# Nanobody substitutions against a PaaI family thioesterase

The target is a PaaI family thioesterase from Actinomycetes: MFPAPLRERGLVVSAWTPDPALAGPDGTVGRENVWAAMDCPGGWVGFTLTGMRQGSVTAALTTTVLAPVEAGAPHISYAWPLAVEGRKHTVGVALATSSGELCAVAEALWIEPREPSPHPLP

The starting nanobody, numbered sequentially along its chain: QVQLVESGGGLVQAGGSLRLSCAASGFTSGILVMHWYRQAPGKEREWVAAILIPTDSTHYADSVKGRFTISRDNAKNTVYLQMNSLKPEDTAVYYCNVLSLSGGEGPNNYWGQGTQVTVSA

Structure prediction before any mutation:
């Protein structure tokens, strides 16, 4: 996770080096593990940048892999708000190598609960 | 260096159409998303539409769905907002915003200067 200057640019940044054990026969991370890595940054955008309340859930996640994700190699995820309308928070996520080469993009819809929930419901 | 120039704004009667353009220098790599925002006098800036550049996936605010279309032309490094069935409520300054991975300081947002759209009753 990067320091506050990238958050001042409206971005949430996370470092990820996929465990070498995630490698398939060609040394790359399978699509489902890429999807899993790209889910969490979107929630963090909502909680830290767009005021999304706790108890929000992912209603949709669409991920497109554009290039191989090498297991054991350092990557960076970047997440940003696409839209906030009422209880809906739409976020974008990009996964790139540490040199900036884009590997995947995702978009996610998160929905807040209808009632305030500062703590988990009973 | 990414540079953004909006054009196509103007005065139009309700029910009319306009097409806004955003020309981006350096649009050849590292651009993740283009947004259109608008800001009416006395109101907060509001998001209008987005296109995710690697996939051409499009998103629209509910207030403009079915009337506005965002698109792009790779050959001209230009993104468009086609605005149909315009209403007086659409009156605002429209801003282009690009999120790009390019540059030595990592990802950053870039904003254009805006183009005025005025819809008369």
């Amino acid at each position: 996770m990067f320091p506050a200057p990238l958050r001042e640019r409206g971005l949430v940044v996370s470092a990820w080096t996929p465990d070498p054990a995630l490698a398939g026969p060609d040394g790359t991370v399978g699509r489902e593990n890429v999807w899993a890595a790209m889910d969490c940054p979107g929630g963090w955008v909502g909680f830290t940048l767009t005021g999304m309340r706790q108890g929000s859930v992912t209603a949709a996640l669409t991920t497109t892999v554009l290039a191989p994700v090498e297991a054991g190699a350092p990557h960076i995820s970047y997440a940003w708000p696409l839209a906030v309308e009422g209880r809906k928070h739409t976020v974008g996520v990009a996964l790139a190598t540490s040199s900036g080469e884009l590997c995947a993009v995702a978009e996610a819809l998160w929905i807040e609960p209808r009632e305030p929930s500062p703590h988990p419901l009973p | 260096q990414v540079q953004l120039v909006e054009s196509g704004g103007g005065l139009v009667q309700a029910g009319g159409s306009l097409r806004l353009s955003c020309a981006a220098s350096g649009f050849t790599s590292g651009i993740l998303v283009m947004h259109w925002y608008r800001q009416a006098p006395g109101k907060e800036r509001e998001w209008v539409a987005a296109i995710l550049i690697p996939t051409d996936s499009t998103h629209y605010a509910d207030s403009v769905k079915g009337r506005f279309t965002i698109s792009r032309d790779n050959a001209k490094n230009t993104v468009y907002l086609q605005m149909n069935s315009l209403k007086p409520e659409d009156t605002a300054v429209y801003y282009c915003n690009v999120l790009s991975l390019s540059g030595g300081e990592g990802p950053n947002n870039y904003w254009g200067q805006g183009t005025q759209v005025t819809v008369s009753a």

All structures and binding outcomes here are computed predictions, untested by experiment.

## Target W80, R9 and the E107 strand

Variant 1 is V33S, in CDR1, where the valine lies against target W80. Predicted binding is stronger. The serine keeps that contact and adds a hydrogen bond to W80, the likely source of the gain, while binder H59 now reaches target L82 and A83. This design becomes the template.

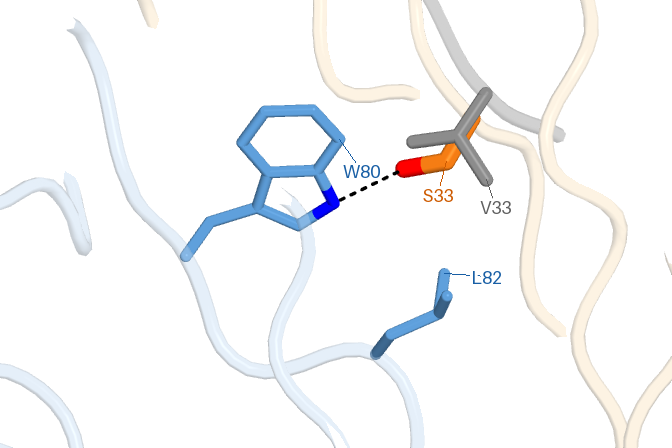
V33S with target W80 and L82; the old side chain is gray, the new one orange and the target's residues blue. Only one of the repeated predictions is pictured each time, with dashes for its possible hydrogen bonds; the description keeps to bonds found in a majority of the models.

Variant 2, P107M, replaces a CDR3 proline that touches target L11 and Y78 and makes a backbone hydrogen bond to target R9. Predicted binding is greatly reduced. The methionine extends to target W80, the R9 bond disappears and the pose shifts. The long side chain may crowd a patch already occupied by binder S33 and L99, both of which lose contacts.

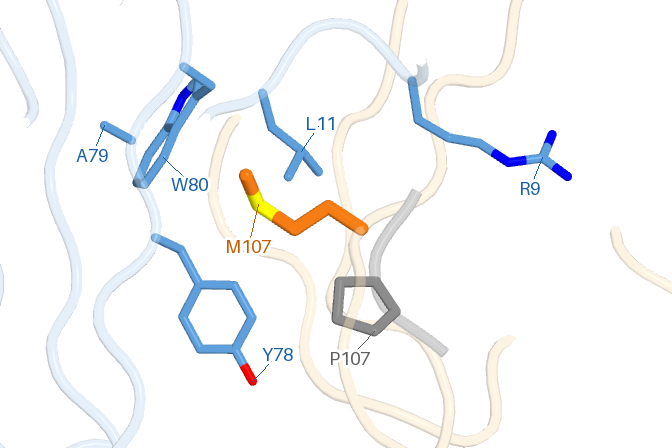
P107M with target R9, L11, Y78 and W80.

Variant 3 is T55V+S57R, in CDR2. The threonine touches target T64, and the serine hydrogen-bonds to target E107. Together the substitutions improve predicted binding and join the template. V55 adds a nonpolar contact with target V105, and R57 forms a salt bridge with target E107. Either could account for the gain.

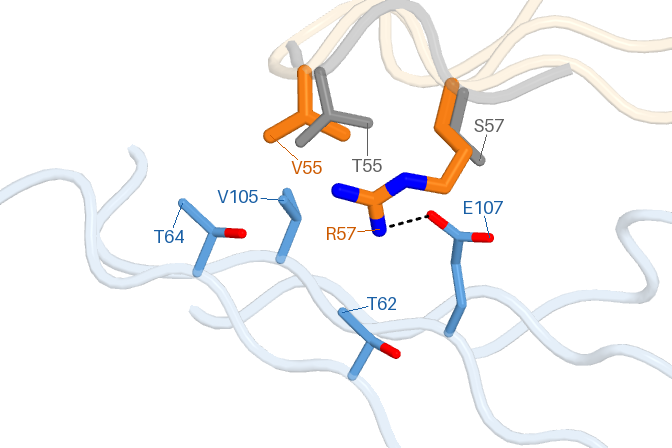
T55V+S57R with target T64, V105 and E107.

Variant 4 is L32T+L52H+P54D+R57D. Binder L32, L52 and P54 cover a nonpolar surface that includes target W80, L82, L102 and V105, beside the R57 salt bridge. Predicted binding is far weaker, and the nanobody has no reliable placement. Polar groups on that surface and an acid facing target E107 are plausible causes, but there are no dependable contacts to examine.

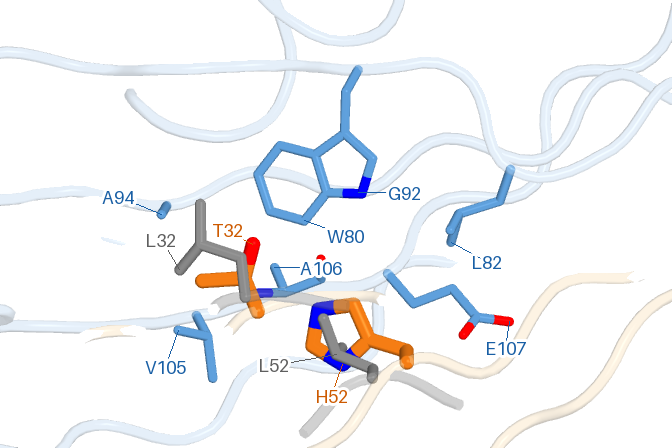
L52H and L32T with target W80, L82, A94 and E107.

Variant 5, P107E, changes the proline that contacts target Y78 and bonds to target R9 through its backbone. Predicted binding is essentially unchanged, and the template stays. The glutamate makes no lasting target contact. The proline's interactions thus seem dispensable, suggesting that the problem with methionine is where its side chain goes.

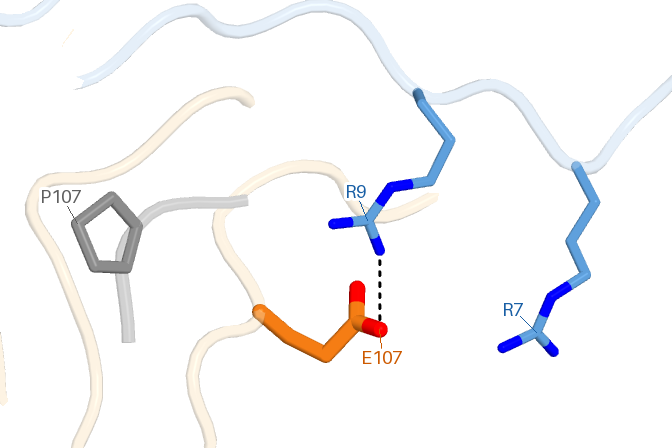
P107E with target R7 and R9, the old binder overlaid on the new pose.

## The target's strands and the patch around L11

Variant 6 is V55I+L99D. The valine touches target T64 and V105, and the CDR3 leucine sits against target L11 and W80. Predicted binding falls sharply. D99 forms a salt bridge with target R9 but leaves L11, I55 only grazes T64, and the pose shifts. The new charge pair may be poor compensation for lost nonpolar packing.

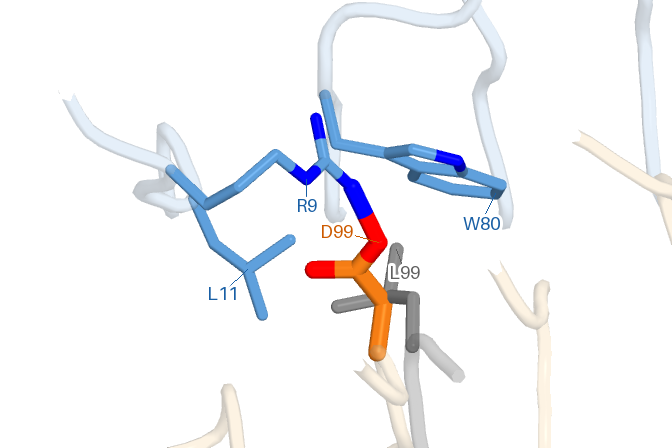
L99D with target R9, L11 and W80.

Variant 7, V55I+N108E, changes the same valine and a CDR3 asparagine resting on target R9. The pair gives much weaker predicted binding. I55 trades target T64 and V105 for T62, and E108 hardly reaches R9. Both V55I variants lose binder A50's contact with target L82 and binder D62's backbone bond to target E85, so the larger residue may displace this region, though it is never tested alone.

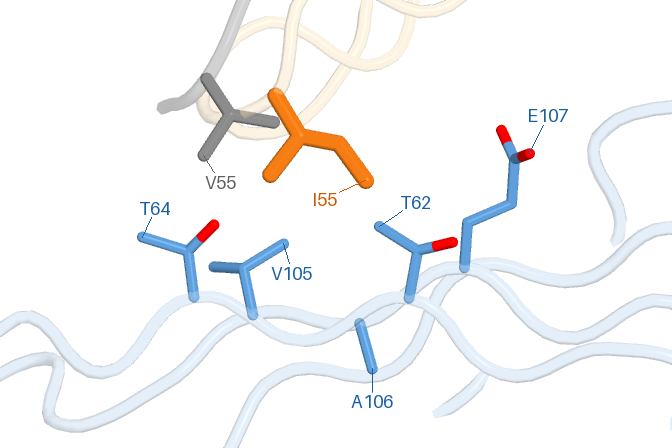
V55I with target T62, T64 and V105.

Variant 8, L101I, alters a CDR3 leucine lying against target Y78. Predicted binding stays about level, and the substitution is not retained. Isoleucine keeps the Y78 contact, although binder L99 loses target L11. Either branched shape appears to serve here.

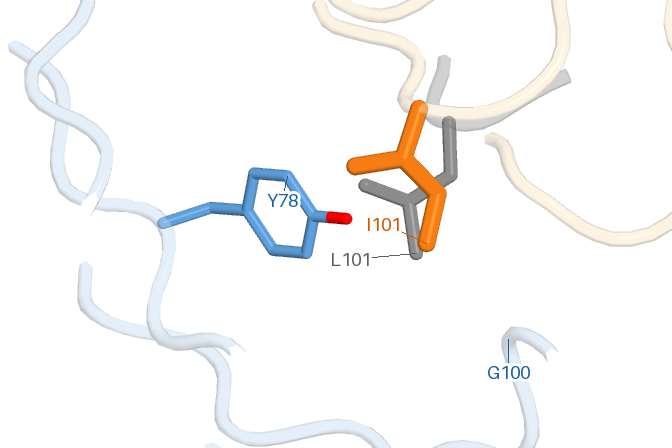
L101I with target Y78 and G100.

Variant 9, S33V, reverts the serine that touches and hydrogen-bonds to target W80. Predicted binding is reduced. Valine contacts target W80 and L82 but cannot make the hydrogen bond, and binder A50 loses L82. This mirrors variant 1 and supports a role for the small hydroxyl amid nonpolar neighbors.

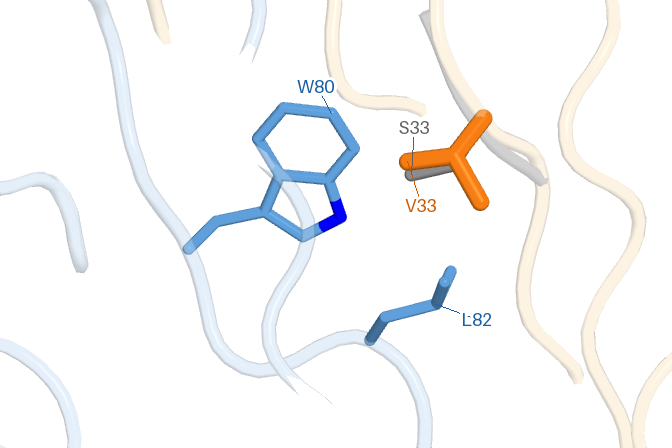
S33V with target W80 and L82.

Variant 10, V55P+R57M, replaces the valine on target T64 and V105 and the arginine paired with target E107. The result is far weaker predicted binding. P55 only brushes T64, while M57 touches target T62 and E107 without a salt bridge. Both features gained in variant 3 are gone, and either loss could matter.

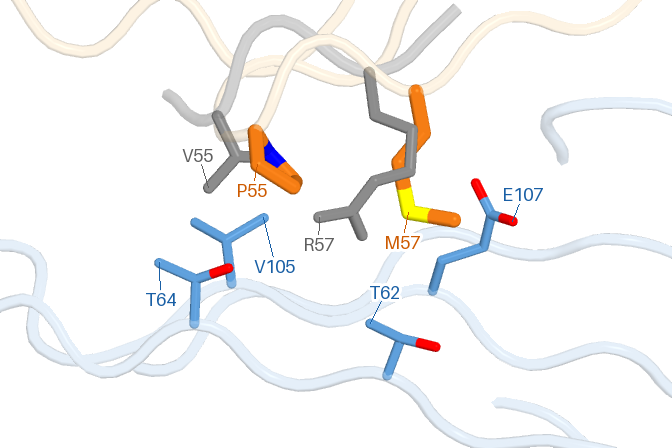
R57M and V55P with target T62, T64, V105 and E107.

Variant 11 is G30Q+L99I+P107E+N108D. Binder G30 has no stable target contact, L99 touches target L11 and W80, P107 meets target Y78 and R9, and N108 rests on R9. Predicted binding is improved, and all four substitutions enter the template. Q30 reaches target L102, I99 keeps the leucine's partners, and the new glutamate has no persistent contact. D108 lies along target R9, G10 and L11 and hydrogen-bonds to the G10 backbone, while binder N109 swaps its R9 bond for contact with G10. A closer fit to this loop may help, but no single substitution can be credited.

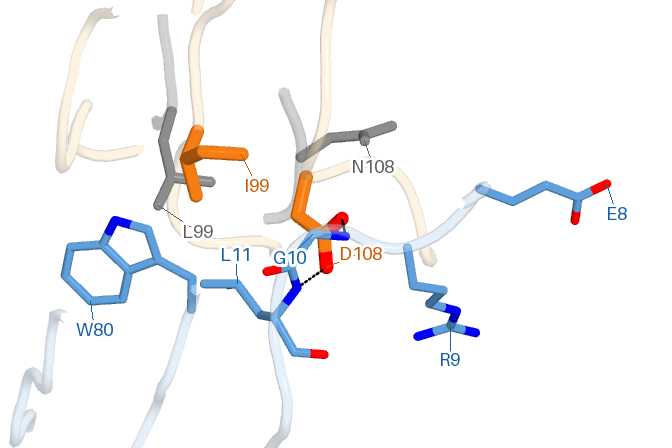
N108D and L99I with target R9, G10, L11 and W80.

## Around target L82 and L102

Variant 12 is A50F+L52K, in CDR2. The alanine touches target L82, and the leucine touches target W80 and E107. Predicted binding is greatly reduced. F50 spreads to target A83 and T90, while K52 leaves W80 and hydrogen-bonds to the backbone of target A106. The pose shifts, and binder P54 and V55 both lose target V105, suggesting that the added bulk does not fit.

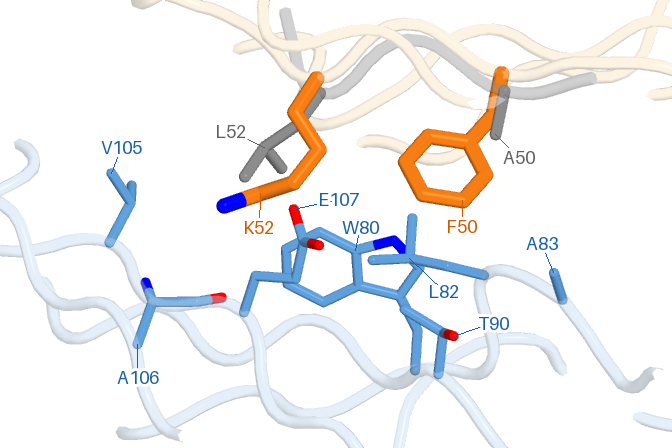
L52K and A50F with target W80, L82, T90 and A106.

Variant 13, P54L, replaces the proline nestled against target L102 and V105. Predicted binding is weaker. The leucine retains only L102, and binder L32 loses its own contact with that residue. Proline's compact ring, or its restraint on the loop, probably matters more than nonpolar size.

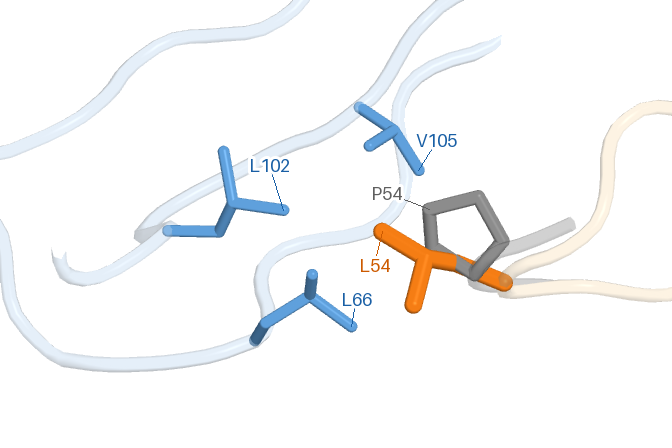
P54L with target L66, L102 and V105.

Variant 14, P54Y+L101M, changes that proline along with the leucine on target Y78. A large drop in predicted binding follows. M101 keeps Y78 and adds target G100, but Y54 misses target V105, and binder L32 again loses target L102. The resemblance to P54L points toward position 54, though methionine may contribute.

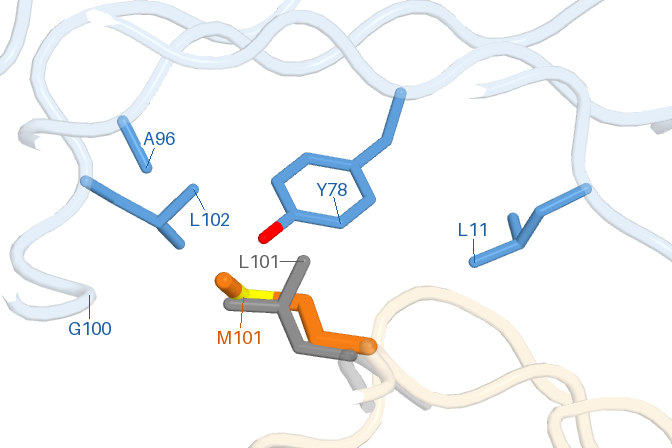
L101M with target Y78, G100 and L102.

## Target E107 and the R9 loop

Variant 15 is R57S+G106N. The arginine holds the salt bridge to target E107, and the CDR3 glycine only skims target R9. Predicted binding is much weaker. S57 makes a hydrogen bond in place of the salt bridge, and binder V55 loses target V105. N106 gains a backbone bond to R9, which apparently cannot offset those losses or a possible cost of replacing the flexible glycine.

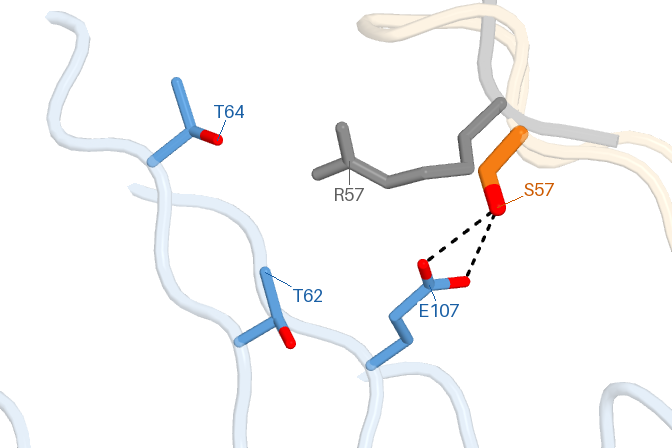
R57S with target T62, T64 and E107.

Variant 16, R57D+D108F, replaces the same arginine and the aspartate bonded to the backbone of target G10. The combination sharply reduces predicted binding. D57 puts a negative charge beside target E107, and F108 gives up the G10 bond to contact target L6, L11 and Y78. Repulsion and the missing hydrogen bond are both likely costs.

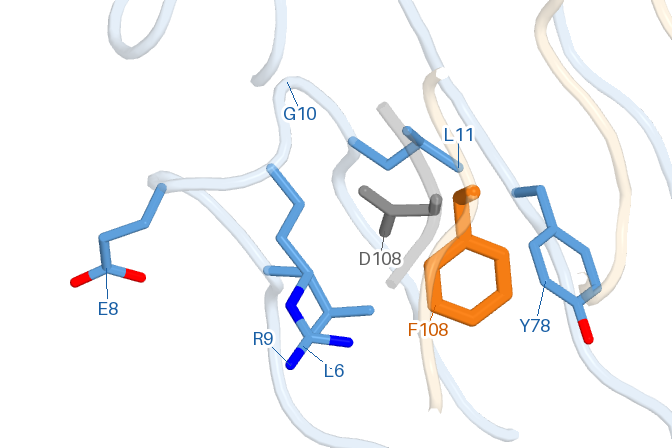
D108F with target L6, R9, G10, L11 and Y78.

Variant 17 is L32V+L52H+S102A+G106L. Binder L32 touches target L11, W80 and L102, and L52 touches target W80 and E107; binder S102 and G106 only graze target L11 and R9, respectively. Predicted binding is far weaker. V32 keeps just W80, while H52 leaves W80 and hydrogen-bonds to target E107. A102 has no lasting contact, L106 reaches target V13, and binder D108 loses its G10 bond. Thinner coverage around W80 is one possible cause among several.

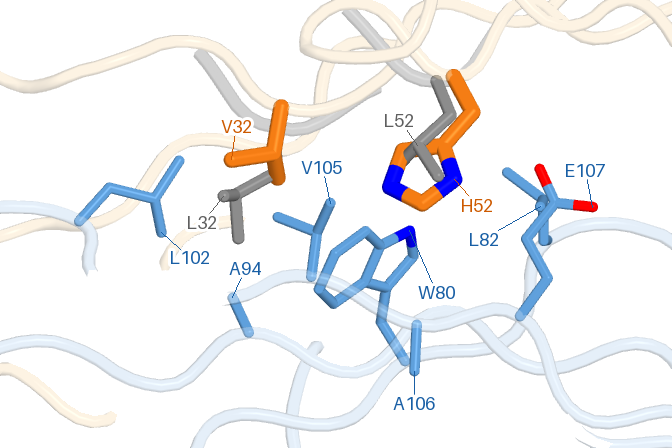
L52H and L32V with target W80, L82, L102 and E107.

Variant 18, R57S+S102K, changes the arginine paired with target E107 and the serine at the edge of target L11. Predicted binding is reduced. S57 again offers only a hydrogen bond, and K102 finds no steady partner. Binder Y37 and N109 gain bonds to target R9, but L32, W47 and D108 lose contacts. The missing salt bridge is a likely factor, although lysine's effect is not isolated.

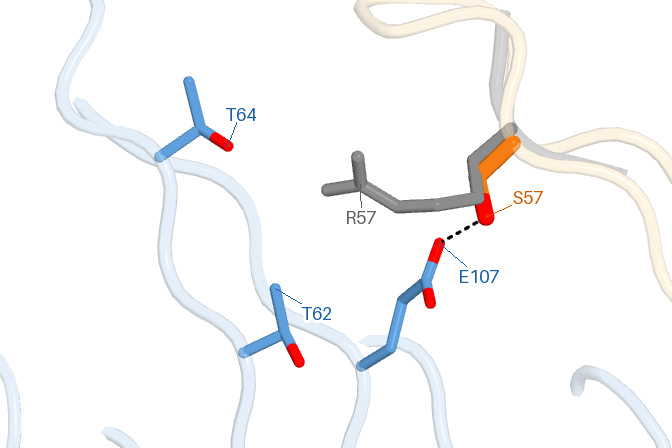
R57S with target T62, T64 and E107.

## What the target asks of a binder

The best design is variant 11, carrying G30Q+V33S+T55V+S57R+L99I+P107E+N108D, with far stronger predicted binding than the starting nanobody.

Its sequence is: QVQLVESGGGLVQAGGSLRLSCAASGFTSQILSMHWYRQAPGKEREWVAAILIPVDRTHYADSVKGRFTISRDNAKNTVYLQMNSLKPEDTAVYYCNVISLSGGEGEDNYWGQGTQVTVSA

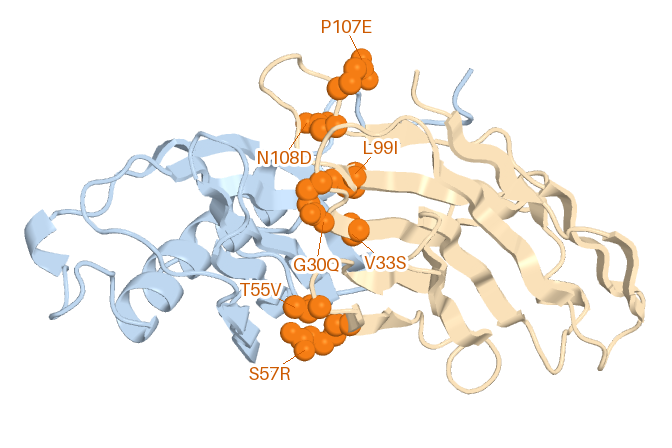
The whole final complex, with the target pale blue, the binder pale orange and side chains that differ from the start as orange spheres.

The predictions favor aliphatic residues at binder positions 32, 52 and 99 around target W80, with serine at 33 supplying a hydrogen bond. They favor compact CDR2 residues: alanine at 50 against target L82, and proline at 54 and valine at 55 against target V105. Arginine at 57 complements target E107, and every variant that removes it has weaker predicted binding, though always alongside other substitutions. Binder H35, W47, H59 and D62 extend the interface along target L82 to E85 but are never varied.

In CDR3, leucine or isoleucine at 101 suits target Y78, and aspartate at 108 fits the target's R9 to L11 loop in the best combination. Binder position 107 accepts proline or glutamate.

The predictions disfavor methionine at binder 107 and valine at 33. With less certainty about individual substitutions, they also disfavor extra bulk at 50, 54 and 55, polar replacements for the aliphatic residues around W80, and an acid facing target E107. A new hydrogen bond or salt bridge appears most useful when the surrounding nonpolar contacts are preserved.